The target is acetolactate synthase from Leptospira: MNFMDSRKNEDYSYYIASEDGPSPILRLIGILSRKSIDWKDWRLWRNKENNSQDIIITIHTGQPEKILNLFRTIPEITGVHYVESDPKSETISKHPPREADELTVSAP

The starting design is a minibinder of 78 residues: DNIYILRLFRITAKQPNKRELVQELILKDPDEFLSALKNIMESVKDYSFEINISKIPSPGGGPGAYILIVDITIIDDQ

A model of the two together, with the target as the first chain:
């Protein structure tokens, strides 16, 4: 088990891909509420061409791996990773997936 | 008891700083909230959209009671 270093609370942005619909949202709300997790920002983006939803939740925590594992227990979540919100973390995974560049025309 | 505020906004690509409130629901039942959220998400499935969720403490509700605010903004660029 990871050692507990809760004295170094940082902000982490969780990049979550989920199935369509409201069920993943309610499951996330339930976990965040039940575990009293200090979430700061919630944003969901759905491009009309996707069958999936992209969710970004910023959470202030000293146990980011514990939260990652909680999210991974949700069956409707198809992918999760997190990035620390300081400048160094942003350079690690700034283009996780679906950007406006996915609007590239699929011409021959 | 928790309160759920569900709001639907529309913006056009021409005026992205002007968002128009299309619908607002204030609900106390979590099952009713889920149904309303599902219905709105189905109604906007042909649009690109963004959802922002926030919470504030519920006035007069004991410890742990929240007002959960769910703002859905569709991008109307058709």
């Amino acid at each position: 088990m990871n050692f507990m270093d809760s004295r170094k609370n940082e902000d982490y942005s969780y990049y979550i891909a989920s199935e369509d619909g409201p069920s993943p949202i309610l499951r996330l709300i339930g976990i965040l509420s039940r575990k009293s997790i200090d979430w700061k920002d919630w944003r969901l983006w759905r491009n009309k061409e996707n069958n999936s939803q992209d969710i970004i939740i910023t959470i202030h925590t000293g146990q980011p791996e514990k939260i990652l594992n909680l999210f991974r227990t949700i069956p409707e979540i198809t992918g999760v990773h997190y990035v620390e919100s300081d400048p160094k973390s942003e350079t690690i995974s700034k283009h996780p997936p679906r950007e406006a560049d996915e609007l590239t025309v699929s011409a021959p | 008891d928790n309160i759920y505020i569900l709001r639907l906004f529309r913006i056009t690509a021409k005026q992205p700083n002007k968002r128009e409130l299309v619908q607002e629901l204030i609900l106390k039942d979590p099952d009713e909230f889920l149904s309303a959220l599902k219905n709105i998400m189905e109604s906007v499935k042909d649009y690109s959209f963004e959802i922002n969720i926030s919470k504030i403490p519920s006035p007069g509700g004991g410890p742990g009671a929240y007002i959960l605010i769910v703002d859905i903004t569709i991008i109307d660029d058709q």

The site combines a strand edge, spanning target Asp41 to Arg46, with a nearby helix carrying target Pro22, Ile25, Leu26 and Ile29. The binder's third strand pairs with that edge through backbone hydrogen bonds from Phe49, Ile51 and Ile53, while its helix rests Leu34, Lys38 and Met41 against the target helix. Binder Ile53, Lys55 and Leu68 gather around target Trp39.

All structures and binding effects here are predicted by computation, and none is measured. Each step edits the incumbent, the best design so far, and is compared with it. Residues belong to the binder unless marked as the target's.

Step 1, p.Ile51Trp, is predicted to bind far worse than the start. Ile51 lies against target Leu44 and pairs with its backbone, whereas the tryptophan variant cannot be placed reliably on the target. A bulky indole probably lacks room in the middle of the paired strand.

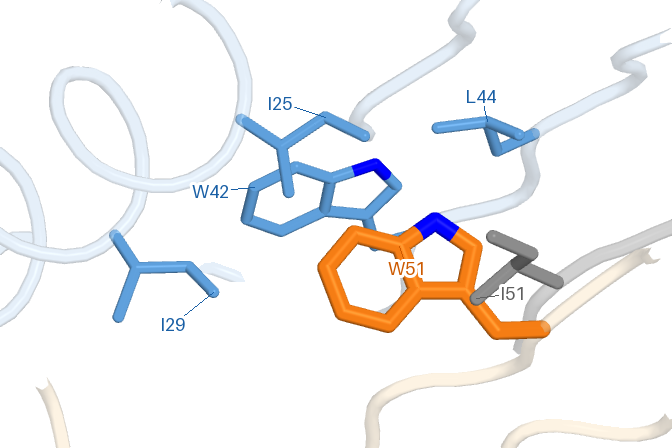
Position 51 in p.Ile51Trp, with the old side chain gray, the new one orange, and target Ile25, Ile29, Trp42 and Leu44 blue. Only one of the repeated predictions is pictured each time, with dashes for its possible hydrogen bonds; the text goes by what most predictions agree on, which may be fewer bonds.

In step 2, p.Lys45Glu + p.Ile75Met, the modelled interaction gets weaker. The backbone hydrogen bond from loop residue 45 moves from target Arg46 to target Lys48, and position 75 has no lasting contact in either form. The cost could come from the loop or from packing within the binder.

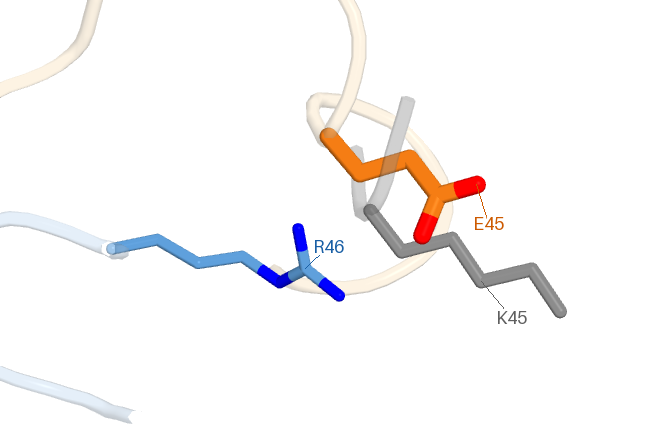
The p.Lys45Glu edit beside target Arg46.

Step 3 makes p.Phe49Tyr, which is predicted to be helpful and gives a new incumbent. The ring still rests on target Leu44 and Arg46, and the backbone pairing holds. Tyrosine adds a hydrogen bond to target Gln53, so its hydroxyl plausibly supplies a polar contact without sacrificing any packing.

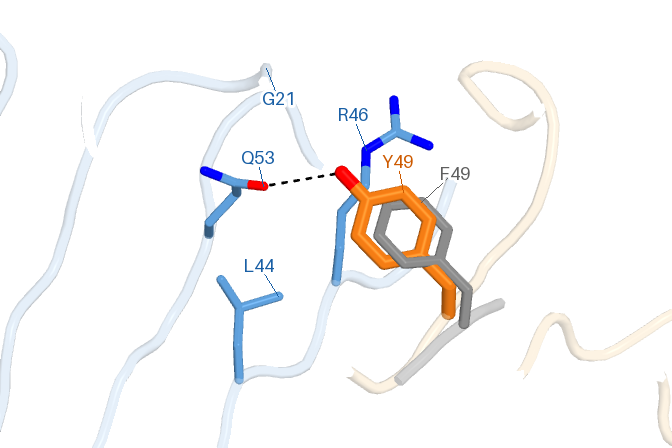
The p.Phe49Tyr edit among target Gly21, Leu44, Arg46 and Gln53.

Step 4, p.Tyr49Val, is inferior by the score. Valine keeps the backbone pairing and packing with target Arg46 but no longer reaches target Leu44 or Gln53. Nearby, Val44 gains a backbone hydrogen bond to target Arg46 and Ser48 loses its bond to target Lys48. Valine suits a strand but seems too short here.

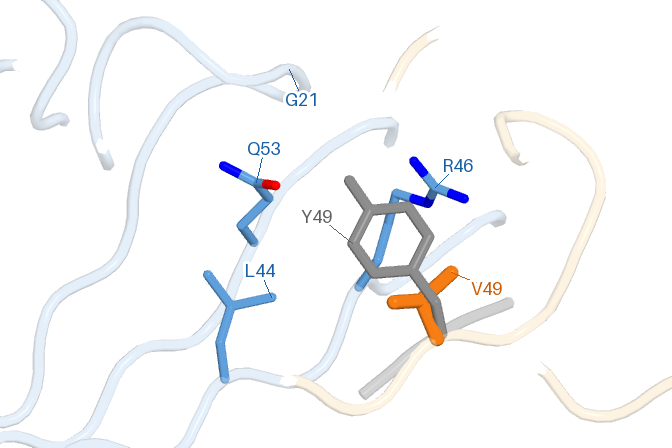
The p.Tyr49Val edit with target Leu44, Arg46 and Gln53.

With p.Ile53Lys, step 5 is expected to reduce affinity sharply. Ile53 nestles against target Trp39 and Trp42 and pairs with the latter's backbone; with lysine, no dependable binding arrangement emerges. The likely problem is a charge placed where aromatic rings favor a nonpolar neighbor.

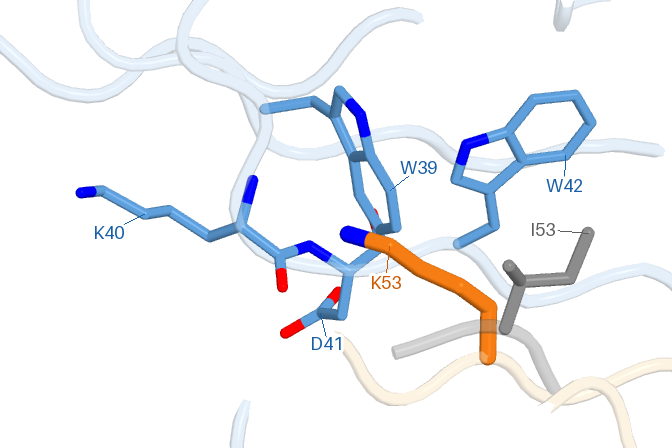
The p.Ile53Lys variant laid onto the earlier design's pose, near target Trp39, Lys40, Asp41 and Trp42.

Step 6 combines p.Tyr49Ser + p.Lys55Leu and is predicted to bind much worse. Serine gives up tyrosine's contacts and only grazes target Trp45 and Arg46, while Leu55 still meets target Trp39. The binder shifts, and Lys45, Tyr47 and Ser48 lose their hydrogen bonds to the target, although Met41 picks up target Arg46. Losing the ring is the likelier cause, but the edits are not separated.

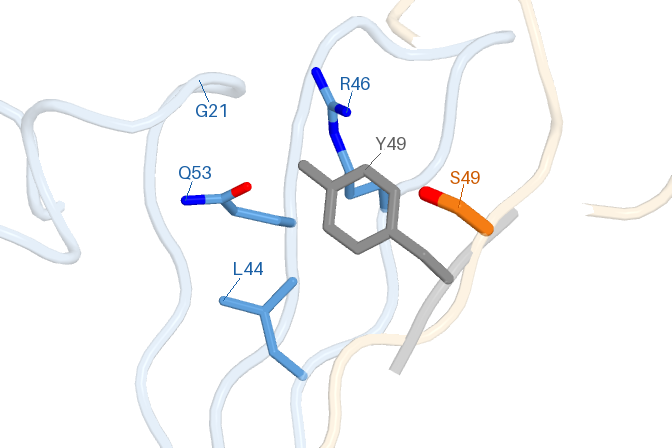
The p.Tyr49Ser edit facing target Leu44, Arg46 and Gln53.

In step 7, p.Ile53Val + p.Lys55Pro is far inferior by the score. Val53 retains isoleucine's partners, and Pro55 keeps target Trp39 while adding target Lys40, so the contacts do not explain the drop. Valine may fill the space less well, or proline, with its constrained backbone and missing amide hydrogen, may strain the strand.

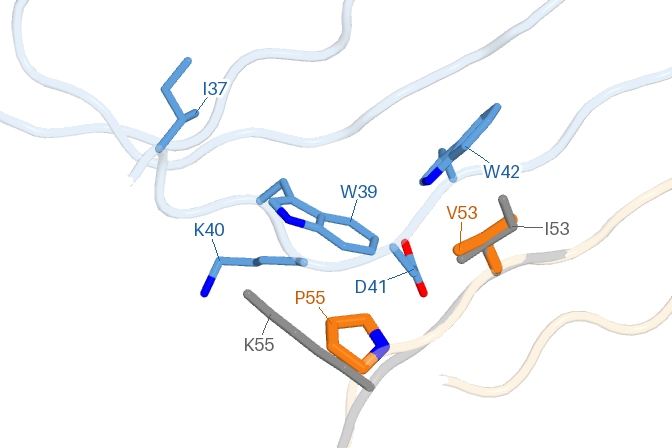
The p.Ile53Val + p.Lys55Pro edits near target Trp39, Lys40 and Trp42.

Step 8, p.Met41Ala, is predicted to be very harmful. Methionine spans target Gly21, Pro22 and Ile25, of which alanine reaches only the proline. A new contact between Ile53 and target Ile29 does not compensate. This helix position appears to need more nonpolar bulk than a methyl group offers.

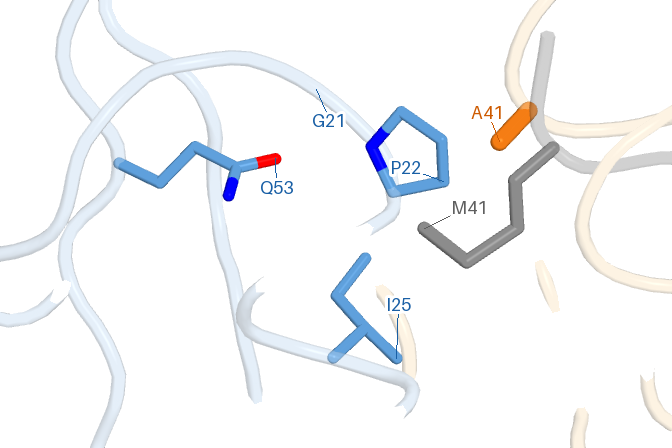
The p.Met41Ala edit opposite target Gly21, Pro22 and Ile25.

Step 9 introduces p.Asp46Trp + p.Ser48Glu, and the modelled interaction weakens. Residue 46 stays at the fringe of the interface. Ser48 touches target Asn47 and hydrogen-bonds to the backbone of target Lys48, whereas glutamate merely leans on that lysine, which also loses its salt bridge with binder Asp77. These lost polar links may account for the decline.

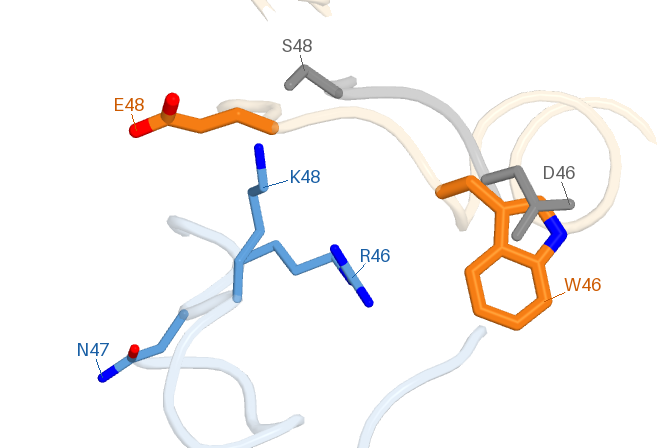
The p.Asp46Trp + p.Ser48Glu edits beside target Arg46, Asn47 and Lys48.

Step 10, p.Tyr49Glu + p.Tyr66Phe, is expected to reduce affinity greatly. Glu49 forms salt bridges with target Arg46 and Lys48, and Phe66 settles against target Ile29 and Ser33. However, position 49 loses its backbone pairing and its contacts with target Leu44 and Gln53, and the preceding loop rearranges its hydrogen bonds. Complementary charge seems a poor substitute for the ring, though Phe66 may share the blame.

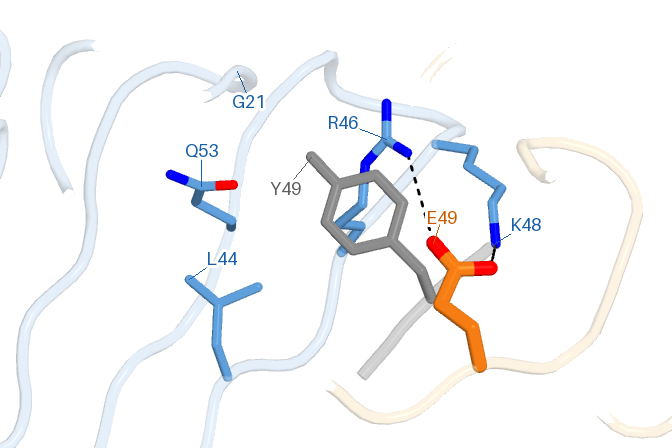
The p.Tyr49Glu edit with target Leu44, Arg46, Lys48 and Gln53.

In step 11, p.Leu6Ile + p.Pro30Phe is superior by the score, and both edits enter the incumbent. Pro30 has no persistent partner on the target, but phenylalanine reaches target Ile29 and Ser33. Phe33 and Leu34 also engage target Ile29, and Glu42 meets target Pro22. Since position 6 stays out of the interface, broader packing between the helices is the likelier explanation, although neither edit is tested alone.

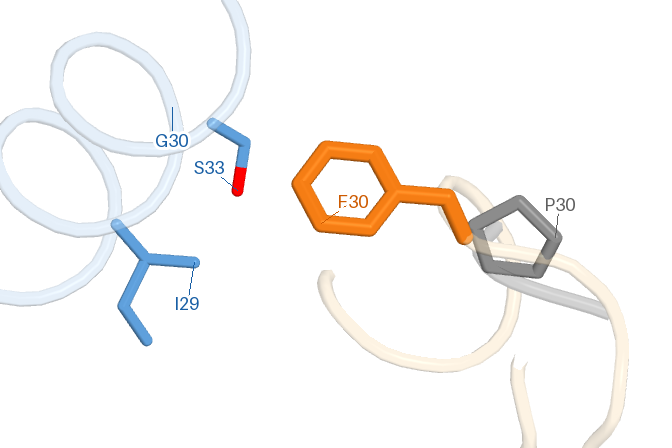
The p.Pro30Phe edit near target Ile29, Gly30 and Ser33.

Step 12, p.Leu37Phe + p.Ser48Gly, is predicted to bind far worse. Phe37 extends from target Leu26 to target Pro22 and Ile25, but Leu34, Met41 and Glu42 lose touch with target Ile29, Ile25 and Pro22, respectively. Glycine also removes serine's hydrogen bond to target Lys48. The larger ring may displace its neighbors while glycine loosens the loop.

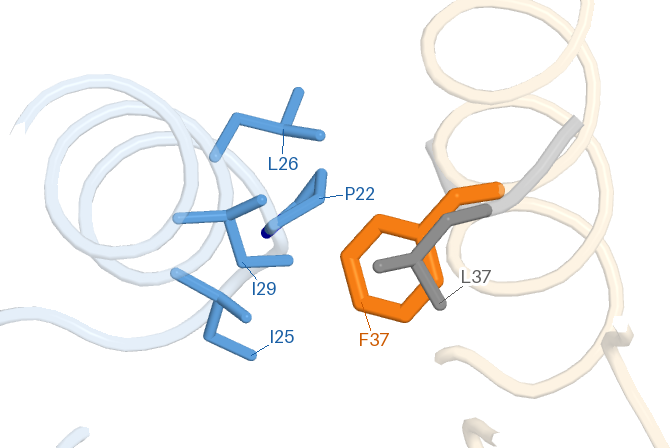
The p.Leu37Phe edit against target Pro22, Ile25, Leu26 and Ile29.

With p.Phe33Trp + p.Tyr49Phe in step 13, the modelled interaction gets weaker. Trp33 contacts target Ile29 just as phenylalanine does, and Ile53 gains that partner too. The hydrogen bond to target Gln53 disappears, as does the salt bridge from Asp77 to target Lys48. This agrees with step 3 on the hydroxyl's value and leaves the effect of Trp33 unresolved.

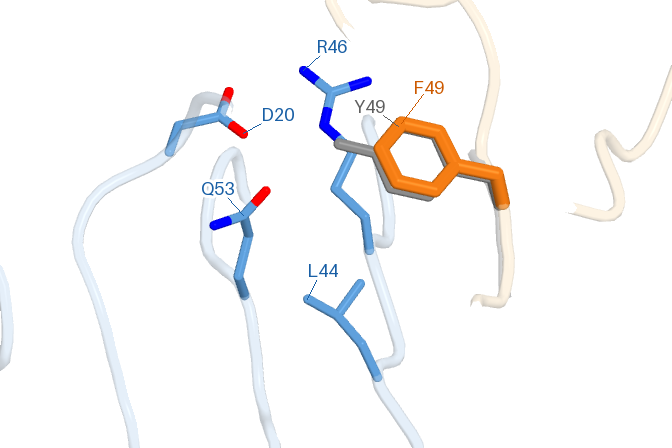
The p.Tyr49Phe edit among target Asp20, Leu44, Arg46 and Gln53.

Step 14, p.Ser48Asn + p.Ser54Arg, is predicted to be harmless but no real gain, so the incumbent stays. Asparagine preserves the hydrogen bond to the backbone of target Lys48, and residue 54 only brushes target Trp39 either way. That same target lysine gains a bond to the backbone of Asp46 and loses its salt bridge with Asp77. Position 48 seems to accept another small hydrogen-bond donor.

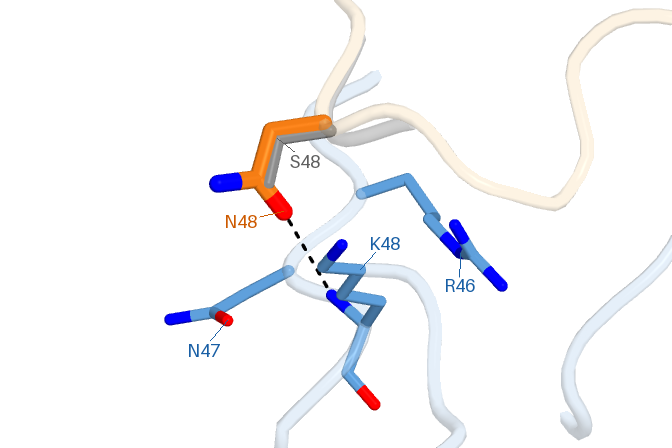
The p.Ser48Asn edit beside target Arg46, Asn47 and Lys48.

Step 15 pairs p.Leu34Phe + p.Asp46Asn and is markedly inferior by the score. Leu34 touches target Leu26 and Ile29, but phenylalanine keeps only the former, and residue 46 remains peripheral. The ring may fit poorly between the helices, although so small a contact change hardly explains so large a loss.

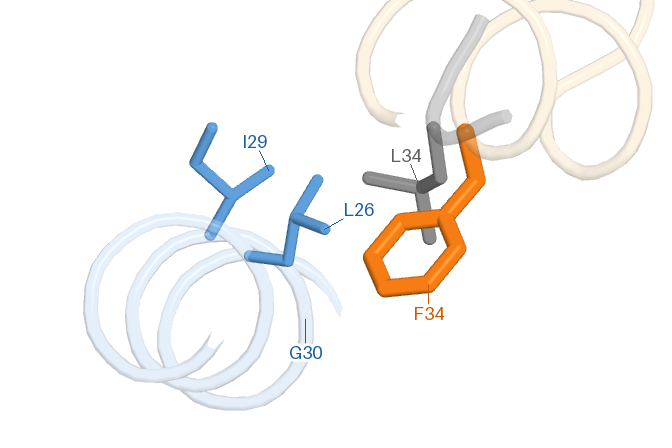
The p.Leu34Phe edit opposite target Leu26, Ile29 and Gly30.

In step 16, p.Lys45Glu + p.Ile51Asp is predicted to be severely harmful. The binder adopts a different pose, in which Asp51 abandons target Leu44 for a backbone hydrogen bond to target Ser23 and residue 45 lets go of the target. The cost of burying a carboxylate at position 51 probably disfavors the original strand pairing.

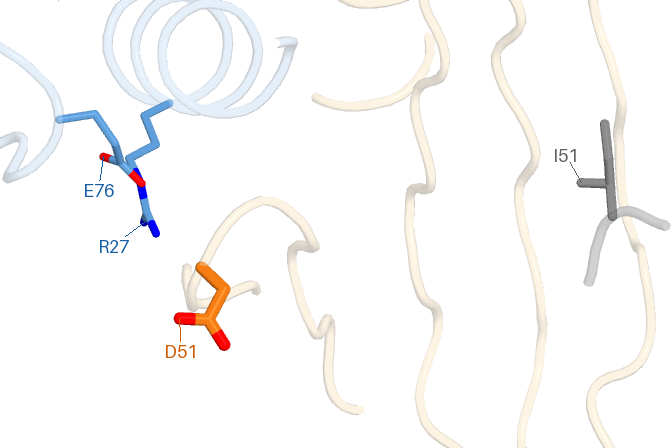
The p.Ile51Asp edit, with the old binder laid onto the new pose, near target Arg27 and Glu76.

Step 17, p.Met41Val + p.Ile75Phe, is expected to enhance affinity, and both edits are carried forward. Unlike alanine, valine keeps methionine's contacts with both target Pro22 and Ile25, while Ile53 gains target Ile29. Position 75 still does not engage the target. A compact fit at 41 or better internal packing at 75 could be responsible, and the pair cannot tell us which.

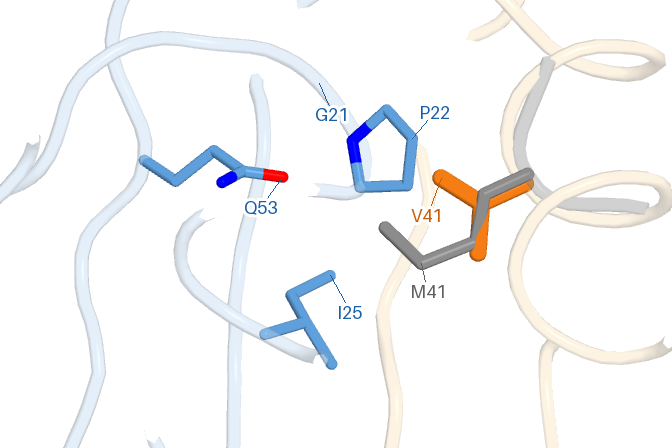
The p.Met41Val edit facing target Gly21, Pro22 and Ile25.

Step 18 makes p.Phe33Leu + p.Tyr49Asp, and the modelled interaction becomes much weaker. Leu33 scarcely reaches target Ile29. Asp49 keeps the backbone pairing and adds a salt bridge with target Arg46, yet forfeits target Leu44 and Gln53. Val41 also loses target Ile25, and Lys45 and Tyr47 lose their bonds to target Arg46. As in step 10, a new charge pair apparently fails to offset the lost contacts.

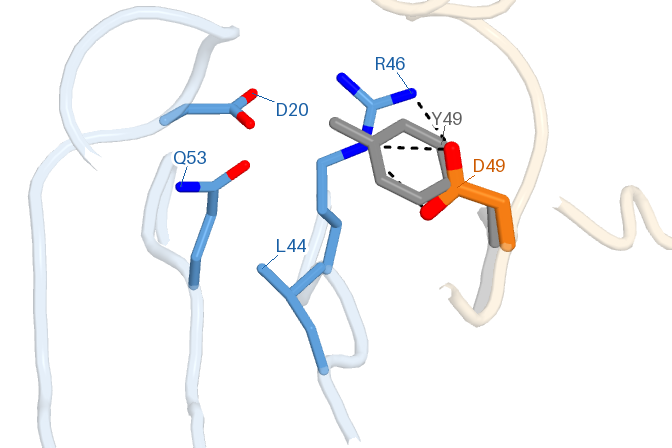
The p.Tyr49Asp edit with target Asp20, Leu44, Arg46 and Gln53.

Step 19, p.Lys45Glu + p.Asn52Trp, is about level with the incumbent by the score and is not kept. Glu45 retains the bond to target Arg46, which uses the binder's backbone and so need not depend on lysine. Asn52 only skims target Trp42 and Arg43, whereas tryptophan lies against target Arg43, His95, Pro96 and Pro97. Either this added surface is worth little or the edits offset each other.

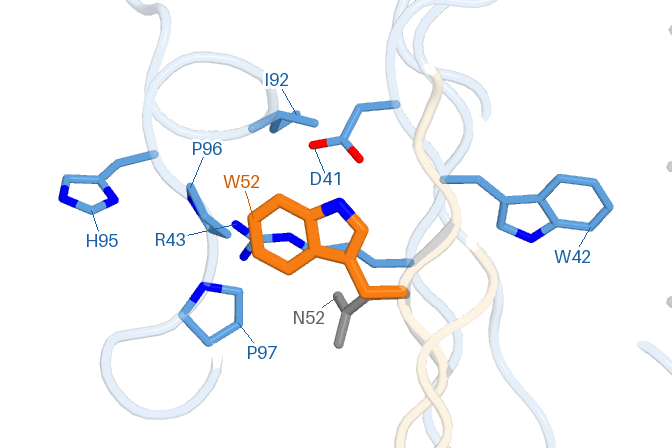
The p.Asn52Trp edit, with the old binder laid onto the new pose, near target Arg43, His95, Pro96 and Pro97.

The best design overall is the incumbent from step 17, carrying p.Leu6Ile + p.Pro30Phe + p.Met41Val + p.Phe49Tyr + p.Ile75Phe. It is predicted to bind far better than the start, and its interface is modelled with confidence.

Its sequence is: DNIYIIRLFRITAKQPNKRELVQELILKDFDEFLSALKNIVESVKDYSYEINISKIPSPGGGPGAYILIVDITIFDDQ

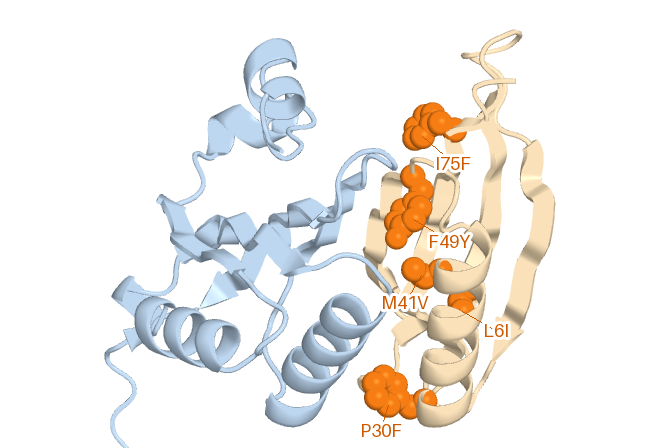
The whole final complex, with the target pale blue, the binder pale orange and the side chains that differ from the start as orange spheres.

Against this target, the predictions favor a binder strand whose positions 49, 51 and 53 pair with the backbones of target Arg46, Leu44 and Trp42. Tyrosine does best among the residues tried at 49, covering target Leu44 and Arg46 while bonding to target Gln53. Isoleucine suits 51 and 53, with Lys55 and Leu68 helping to cover target Trp39. Variants with small or acidic residues at 49, tryptophan or aspartate at 51, lysine at 53, or valine at 53 together with proline at 55 all fare worse.

Along the binder helix, the predictions favor a continuous nonpolar face from target Pro22 to target Ile29, with phenylalanine at 30 and 33, leucine at 34 and 37, and a side chain at 41, such as valine, large enough to reach target Ile25. Alanine at 41 is disfavored, as are the paired edits that put phenylalanine at 34 or 37. In the connecting loop, they favor backbone bonds from 45 and 47 to target Arg46 and a small donor, serine or asparagine, at 48 for the backbone of target Lys48. Extra bulk or new salt bridges are best avoided when they cost this packing and hydrogen bonding.